# Side-chain swaps in a minibinder against a type 1 glutamine amidotransferase

Target sequence, type 1 glutamine amidotransferase: MTSETESERLEGTRVGVSLAPEGTEEVEFTEPNQAVSDAGARVDVLGVETGEADTVNDDLDPGDTYEVERSLSEVSPDEYDALIVPGGTVDADKLRVDDDAVELLREHVAADRPVGVICHGPWTLVEADVVDGRTLTSYPSPRIDVHNAGGEWVDEEVVTDGGVVSSRNPDDLPAFCETIVEEFAAGAE

Starting minibinder, 65 residues: SAEDNMNPKEKAEFQYLMGKRKVLKQQIAAIEEAGGDKNAELYKYLKEQAEIVRFKLIGMILYHR

Predicted starting complex, target first:
Amino acid sequence: MTSETESERLEGTRVGVSLAPEGTEEVEFTEPNQAVSDAGARVDVLGVETGEADTVNDDLDPGDTYEVERSLSEVSPDEYDALIVPGGTVDADKLRVDDDAVELLREHVAADRPVGVICHGPWTLVEADVVDGRTLTSYPSPRIDVHNAGGEWVDEEVVTDGGVVSSRNPDDLPAFCETIVEEFAAGAE
Amino acid sequence: SAEDNMNPKEKAEFQYLMGKRKVLKQQIAAIEEAGGDKNAELYKYLKEQAEIVRFKLIGMILYHR
Repeated sequence: MTSETESERLEGTRVGVSLAPEGTEEVEFTEPNQAVSDAGARVDVLGVETGEADTVNDDLDPGDTYEVERSLSEVSPDEYDALIVPGGTVDADKLRVDDDAVELLREHVAADRPVGVICHGPWTLVEADVVDGRTLTSYPSPRIDVHNAGGEWVDEEVVTDGGVVSSRNPDDLPAFCETIVEEFAAGAE
Repeated sequence: SAEDNMNPKEKAEFQYLMGKRKVLKQQIAAIEEAGGDKNAELYKYLKEQAEIVRFKLIGMILYHR
């Protein structure tokens, strides 16, 4: 395959990335966003409300600020072919209690559309009650929550289960980013 | 930000803990750069203290969301 074929794998694909107003682990947003954009996807940054989202590095060190283009309350599941849920302890804690974030993810997974979740991002899948019978990974702290929700947690760099891609932490980003591009392209067929 | 919603006492505690975290991270990094195992008890202690401080900071942030 040529490099132009690689850069067109997600042409025509619309991807939503969910951020809380603060606490997102910066590279878990910027790297997947860049990876799917480089493959031709159109990416919308979704949040509790429009404006800005403050990110962090290593969970607590201030990162850069990013624009939230659309409110989660104003989108419907059929607007996006795929979703990305970055991590960060504070980010994931805030998103898992946002009814619109949870409902979007629940309906998206129920429609068999691909999603990528990393680090603490799987907390939102747990809240959406869509992990029963699935195998996934995450940062270590959500492990017991995954188990209690009926999922099988494994300690692996990347896990794919029926279009749900999960990874553990920033060290896994190369594998995560490669895998979500593959899965999102397959879902777009 | 959560810090902007804190009263002066809470801000002072938050800033103190952020400073403590910075020092702990520097101490941990120095041990890791020196090859890892020089003071296994000290390294474990510092990692535990950094984790405690991290949870306290996160708790303060989430309380003031």

The site on the target comprised an acidic stretch, where Asp58, Asp59 and Asp61 surrounded the hydrophobic Leu60, and a helical patch bearing Thr89, Val90, Asp93 and Lys94. Target Tyr139 lay in a nearby loop. All structures were computed, and every statement about binding rested on a prediction for the interface, with nothing measured.

In the starting binder, Arg21 and Lys25 on helix 1 formed salt bridges with target Asp58 and Asp61. On helix 2, Arg54 paired with target Asp59 and joined Arg21 and Leu57 around target Leu60. Binder Ile58, Ile61, Leu62 and the terminal Arg65 covered the helical patch. Each step applied one or more swaps to the current lead, the best-ranked binder up to that point, and was compared with it.

## Helix 1 and the binder's ends

In step 1, the Met18Glu variant was predicted to perform on par with the current lead. Met18, on helix 1, had only grazed target Leu60, and the glutamate made no persistent contact. Elsewhere, binder Glu51 and Arg54 gained hydrogen bonds to target Tyr139, Arg54 settled against target Asp58, and binder Ile61 left target Val90. Position 18 appeared peripheral, and the swap was not kept.

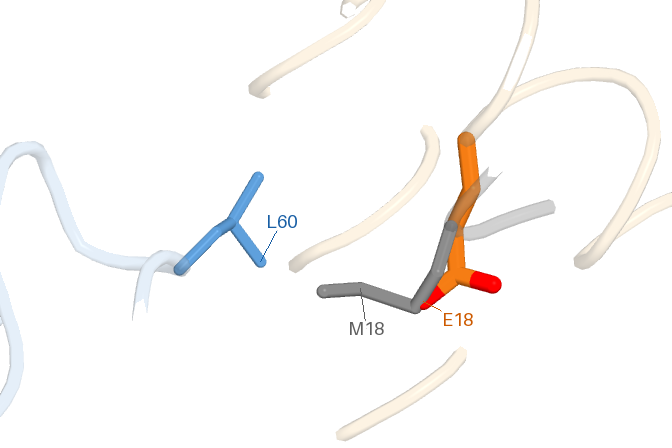
Met18Glu beside target Leu60, with the old side chain in gray, the new one in orange and the target residue in blue. The close-ups each come from a single predicted structure, whose polar contacts are dashed; the text counts only contacts that most of the models share.

In step 2, Ala2Val was inconsequential for predicted binding. Ala2, in the binder's N-terminal loop, had brushed target Glu22, whereas valine found no stable partner for its extra hydrophobic surface. Binder Glu51 gained a hydrogen bond to target Tyr139 and binder Ile58 met target Asp59, while binder Ile61 lost target Val90. The starting design remained the current lead.

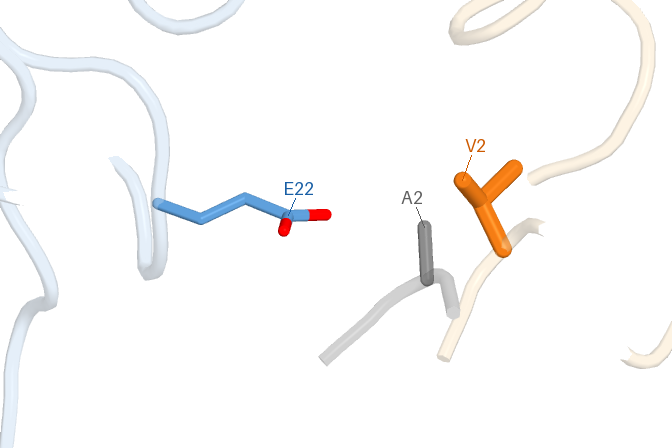
Ala2Val, shown with target Glu22.

Arg21Leu, in step 3, resulted in a loss of predicted binding. From helix 1, the arginine had bridged to target Asp58 and Asp61, hydrogen-bonded to the Asp58 backbone and leaned on Leu60. The variant could not be placed reliably on the target, so its contacts were unknown. Leucine offers neither a charge nor a side-chain hydrogen-bond donor, which plausibly explained the loss, and Arg21 stayed.

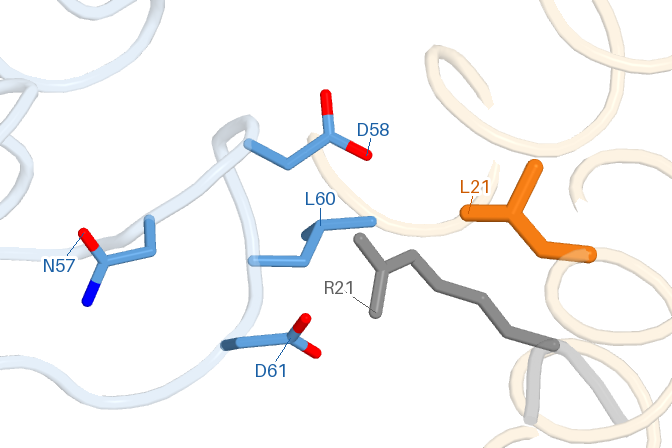
Arg21Leu, shown with target Asn57, Asp58, Leu60 and Asp61.

In step 4, the variant carrying Ala2Leu, Arg21Glu and Leu62Lys was predicted to perform far worse than the current lead. No trustworthy pose emerged. The swaps enlarged a marginal loop residue, put an acid where Arg21 had paired with target aspartates, and added charge where Leu62 on helix 2 had covered target Val90 and Asp93. The latter two seemed the likelier causes, but this step could not separate them, and none was kept.

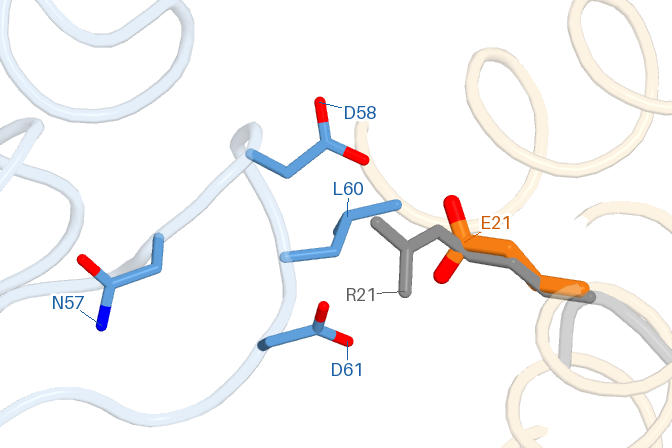
Arg21Glu near target Asn57, Asp58, Leu60 and Asp61, with the variant laid onto the earlier design's pose.

## Both helices at the acidic stretch

The consequence of Arg54His in step 5 was a predicted gain in complex formation. On helix 2, the salt bridge to target Asp59 gave way to a hydrogen bond and packing against the same residue, while contact with target Leu60 persisted. The compact ring may have fitted this spot more closely than the long arginine, suggesting that a salt bridge was not essential here. This variant became the current lead.

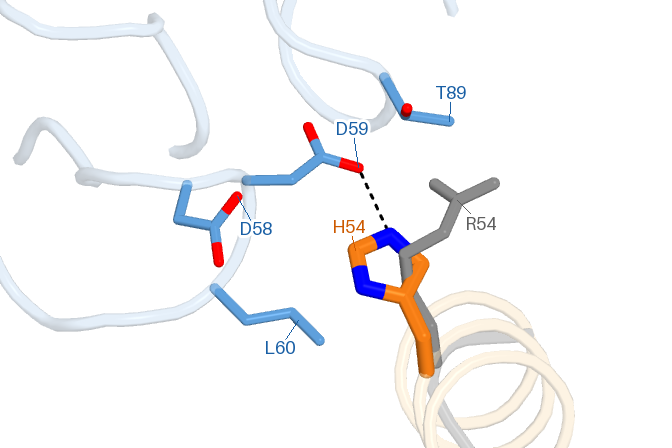
Arg54His among target Asp58, Asp59, Leu60 and Thr89.

In step 6, the variant combining His54Lys, Phe55Gln and Arg65Gln was predicted to outperform the current lead. Lys54 formed salt bridges with target Asp58 and Asp59, lay against them and Leu60, and hydrogen-bonded to Tyr139. Binder position 55 had no lasting target contact before or after. At the binder's C-terminus, a salt bridge to target Asp93 and packing on Lys94 were exchanged for a hydrogen bond to Lys94.

Binder Glu51 also gained a hydrogen bond to target Tyr139 and binder Ile58 reached target Asp59, while binder Ile61 lost target Val90. A flexible cation between aspartates and a neutral amide beside a lysine both made chemical sense, but no swap could be credited alone. All three were carried forward.

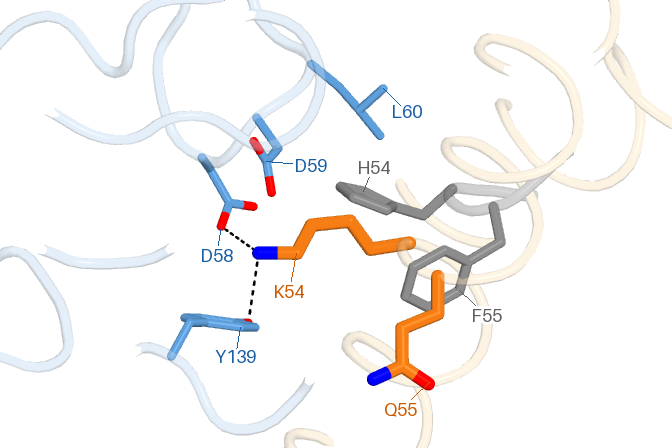
His54Lys and Phe55Gln, shown with target Asp58, Asp59, Leu60 and Tyr139.

In step 7, Lys25Asp was harmful to predicted binding. The helix 1 lysine had paired with target Asp58 and Asp61, whereas aspartate brought a like charge close to Asp58. Binder Arg21 also lost its hydrogen bond to that residue's backbone. Lost attraction and added repulsion probably both contributed, and Lys25 was retained.

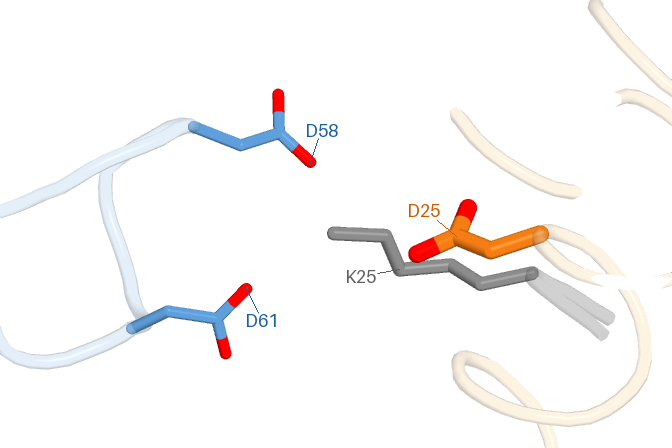
Lys25Asp, shown with target Asp58 and Asp61.

When the binder took on Leu57Tyr in step 8, the result was weaker predicted binding. Both side chains rested on target Leu60 from helix 2, so the contacts did not explain the difference. The larger, more polar ring may have fitted less comfortably. Leucine stayed.

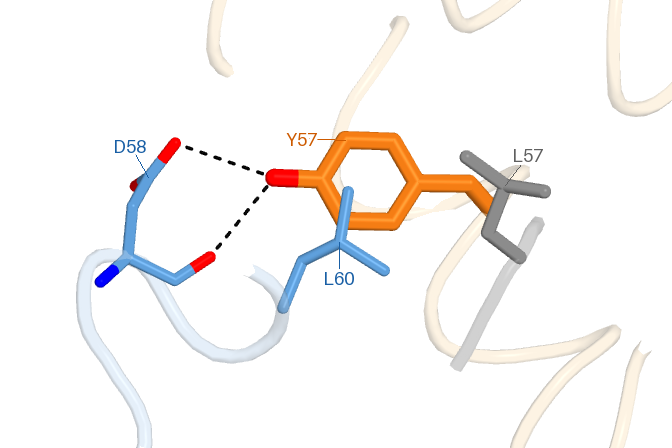
Leu57Tyr, shown with target Asp58 and Leu60.

In step 9, the Arg21Glu variant was predicted to fare far worse than the current lead. Glutamate still touched target Leu60, but it gave up the salt bridges and backbone hydrogen bond and placed a negative charge beside target Asp58. Binder Ile58 also lost contact with target Leu60. This charge reversal, earlier tried only in combination, was thus enough by itself for a large computed loss, and it was discarded.

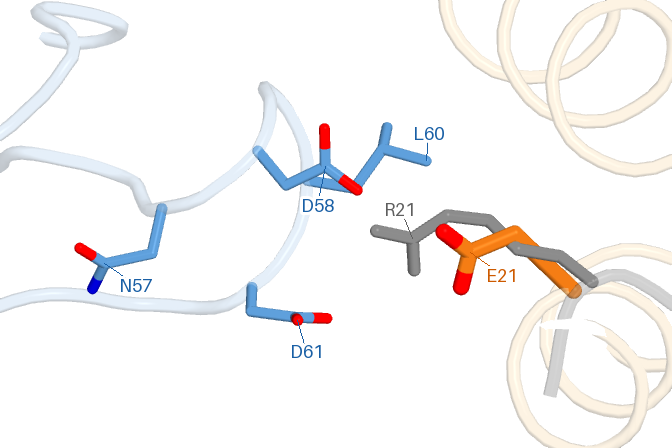
Arg21Glu, shown with target Asn57, Asp58, Leu60 and Asp61.

## Helix 2 and the C-terminus

Step 10 combined Glu51Asp, Lys54Arg and Leu62Tyr, and the predicted consequence for complex formation was a loss. Asp51 kept the contacts with target Tyr139, and Arg54 reproduced those of the lysine. Tyr62 traded packing on target Val90 and Asp93 for a hydrogen bond to Asp93, while binder Arg21 lost its bond to the target Asp58 backbone. Reduced hydrophobic cover of target Val90 was a possible cause, though not an isolated one. The current lead was unchanged.

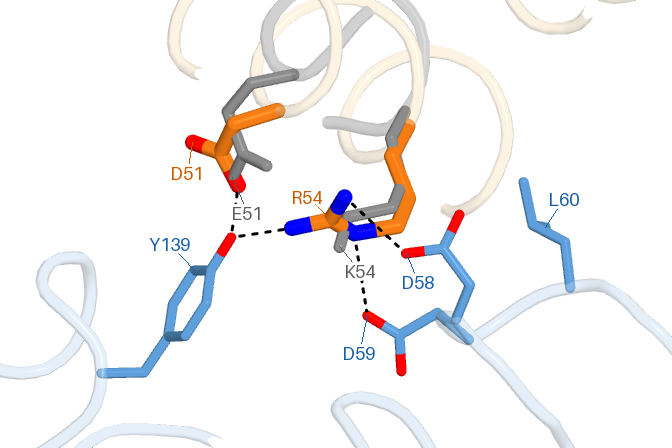
Lys54Arg and Glu51Asp, shown with target Asp58, Asp59, Leu60 and Tyr139.

In step 11, the Gln65Lys variant was modelled as performing worse than the current lead. The terminal glutamine had hydrogen-bonded to target Lys94, and its replacement made no steady contact. Loss of that bond may have mattered. Repulsion was also possible, although the similarly charged Arg65 of earlier binders had lain against target Lys94. Gln65 was kept.

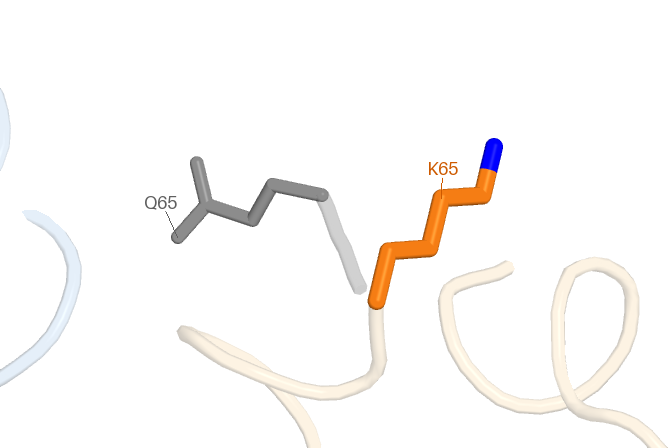
Gln65Lys, with the old binder laid onto the new pose and no target residue near enough to be drawn.

In step 12, Lys54Glu was severely harmful to predicted binding. Of the lysine's contacts, only packing on target Leu60 survived, and the new carboxylate sat close to target Asp59. Binder Arg21 also lost its salt bridge to target Asp58, Glu51 its hydrogen bond to target Tyr139, and Ile58 its packing on target Asp59. Repulsion at this central position appeared to unsettle both helices' contacts, and the swap was dropped.

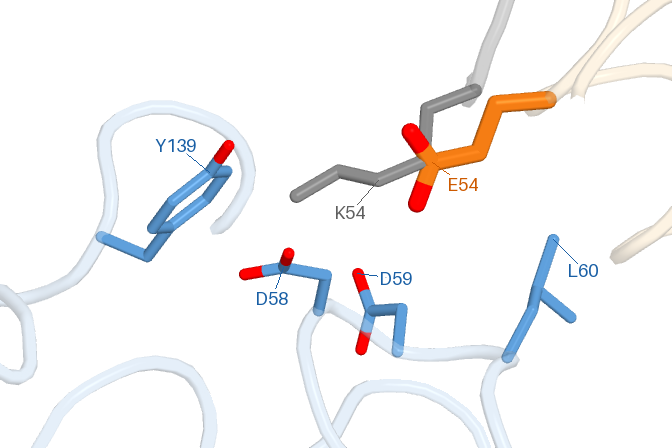
Lys54Glu among target Asp58, Asp59, Leu60 and Tyr139.

With Lys25Asn, Glu51Met and Ile58His in step 13, the result was a large loss of predicted binding. The variant had no dependable pose. The swaps removed the charge that had paired with target Asp58 and Asp61, the carboxylate that had bonded to target Tyr139, and the aliphatic group that had rested on target Asp59, Leu60 and Thr89. Any of these could have contributed, and none was carried forward.

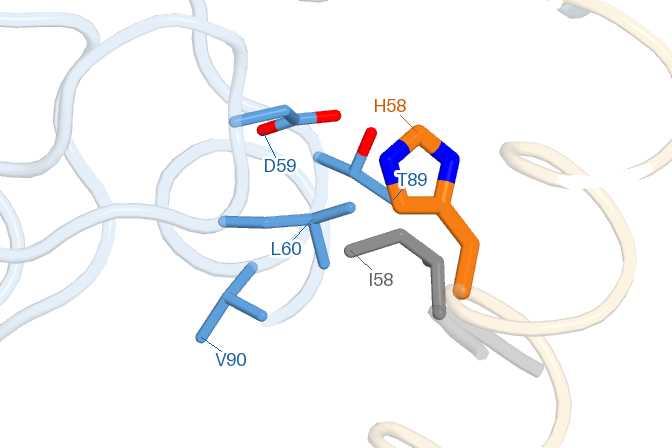
Ile58His, shown with target Asp59, Leu60, Thr89 and Val90.

In step 14, the variant with Glu51Asp, Ile58His and Leu62Asn was predicted to perform far worse than the current lead. The modelled binder adopted a different pose, with His58 against target Gly162 and hydrogen-bonded to Glu183, Asn62 bonded to target Thr160, and Asp51 near the like-charged target Asp112. Making binder positions 58 and 62 polar may have erased the hydrophobic face suited to the original site, but the individual effects were unresolved. The variant was set aside.

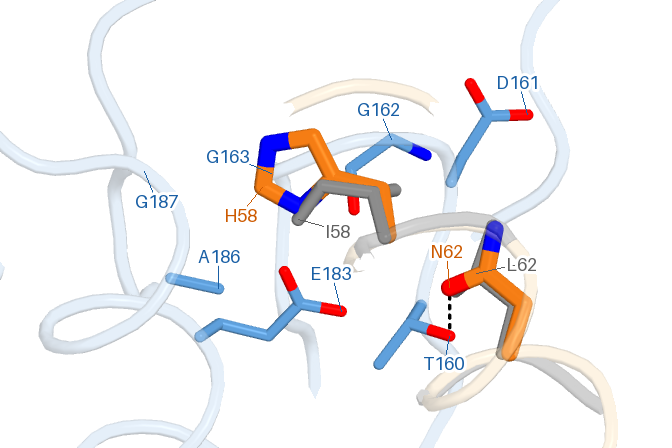
Ile58His and Leu62Asn near target residues including Thr160, Gly162 and Glu183, with the old binder laid onto the new pose.

## Around target Leu60

For complex formation, Ile58Leu in step 15 brought a predicted gain. Both isomers lay against target Asp59, Leu60 and Thr89 from helix 2, so the contacts alone did not account for it. Leucine branches farther from the backbone and generally suits helices better, which may have improved the fit or steadied the helix. This variant became the current lead.

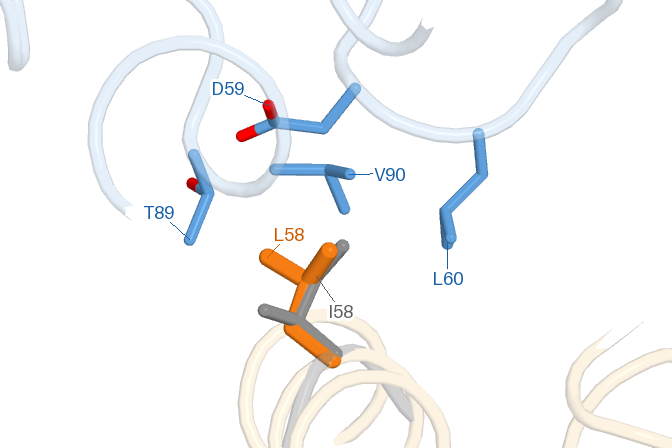
Ile58Leu, shown with target Asp59, Leu60, Thr89 and Val90.

In step 16, the Lys54Val variant was predicted to perform worse than the current lead. Valine kept the packing on target Asp59 and Leu60 but could not supply the salt bridges or the hydrogen bond to target Tyr139. Binder Arg21 also lost its bridge to target Asp58. Packing alone seemed a poor substitute for polar contacts here, and Lys54 stayed.

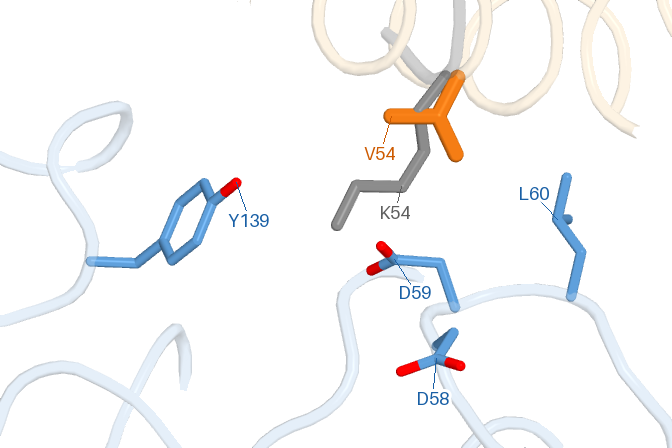
Lys54Val among target Asp58, Asp59, Leu60 and Tyr139.

In step 17, Lys54Leu, Leu62Lys and Gln65Tyr together were severely harmful to predicted binding. Leu54 retained only packing on target Asp59 and Leu60. Lys62 left target Val90 and formed a salt bridge with Asp93, while Tyr65 spread over target Val90, Asp93 and Lys94, hydrogen-bonding to Asp93 instead of Lys94. Binder Arg21 came off target Leu60, and binder Leu58 off target Asp59. The new contacts at the helical patch apparently failed to offset the losses, though no single swap could be blamed. None was kept.

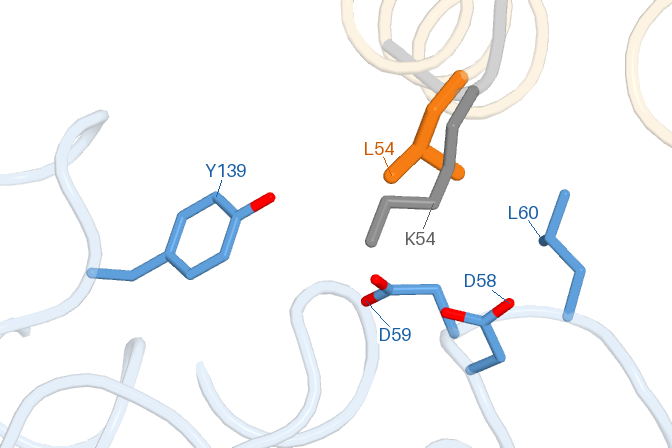
Lys54Leu among target Asp58, Asp59, Leu60 and Tyr139.

When the binder took on Arg21His in step 18, the result was a loss of predicted binding. Histidine remained against target Leu60 but lacked the arginine's salt bridges to target Asp58 and Asp61 and its backbone hydrogen bond. Being shorter and mostly neutral, it was probably unable to engage those aspartates from helix 1. Arg21 was retained.

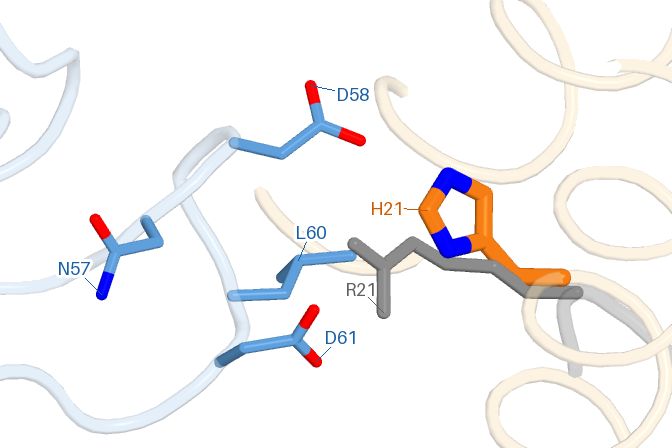
Arg21His, shown with target Asn57, Asp58, Leu60 and Asp61.

## The interface as a whole

The best-ranked design was that of step 15, which differed from the start by Arg54Lys, Phe55Gln, Ile58Leu and Arg65Gln. Its predicted binding was far better than that of the starting binder, and its interface was modelled with confidence.

Final sequence: SAEDNMNPKEKAEFQYLMGKRKVLKQQIAAIEEAGGDKNAELYKYLKEQAEIVKQKLLGMILYHQ

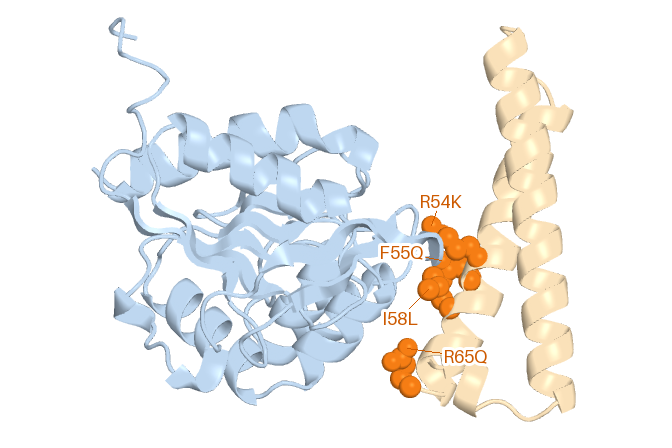
The whole final complex, with the target in pale blue, the binder in pale orange and the side chains that differ from the start as orange spheres.

The predictions favored a binder that met the target's Asp58, Asp59 and Asp61 with long, positively charged side chains: arginine at position 21 and lysine at 25 and 54. Charge was not the whole explanation at 54, where histidine outranked arginine, but the preferred residues all kept a polar contact with target Asp59. Beside these charges, the predictions favored leucine at binder positions 57, 58 and 62, forming a hydrophobic strip across target Leu60, Thr89 and Val90. At the edges, binder Glu51 hydrogen-bonded to target Tyr139 and the neutral Gln65 to target Lys94. Support for binder positions 51 and 62 was less direct, since they changed only in combinations.

The clearest thing to avoid was an acidic residue at binder position 21, 25 or 54. The predictions also disfavored leucine or histidine at 21, valine at 54, tyrosine at 57, lysine at 65, and combinations that made 58 or 62 polar. The single swaps at binder positions 2 and 18, which scarcely reached the target, made little predicted difference.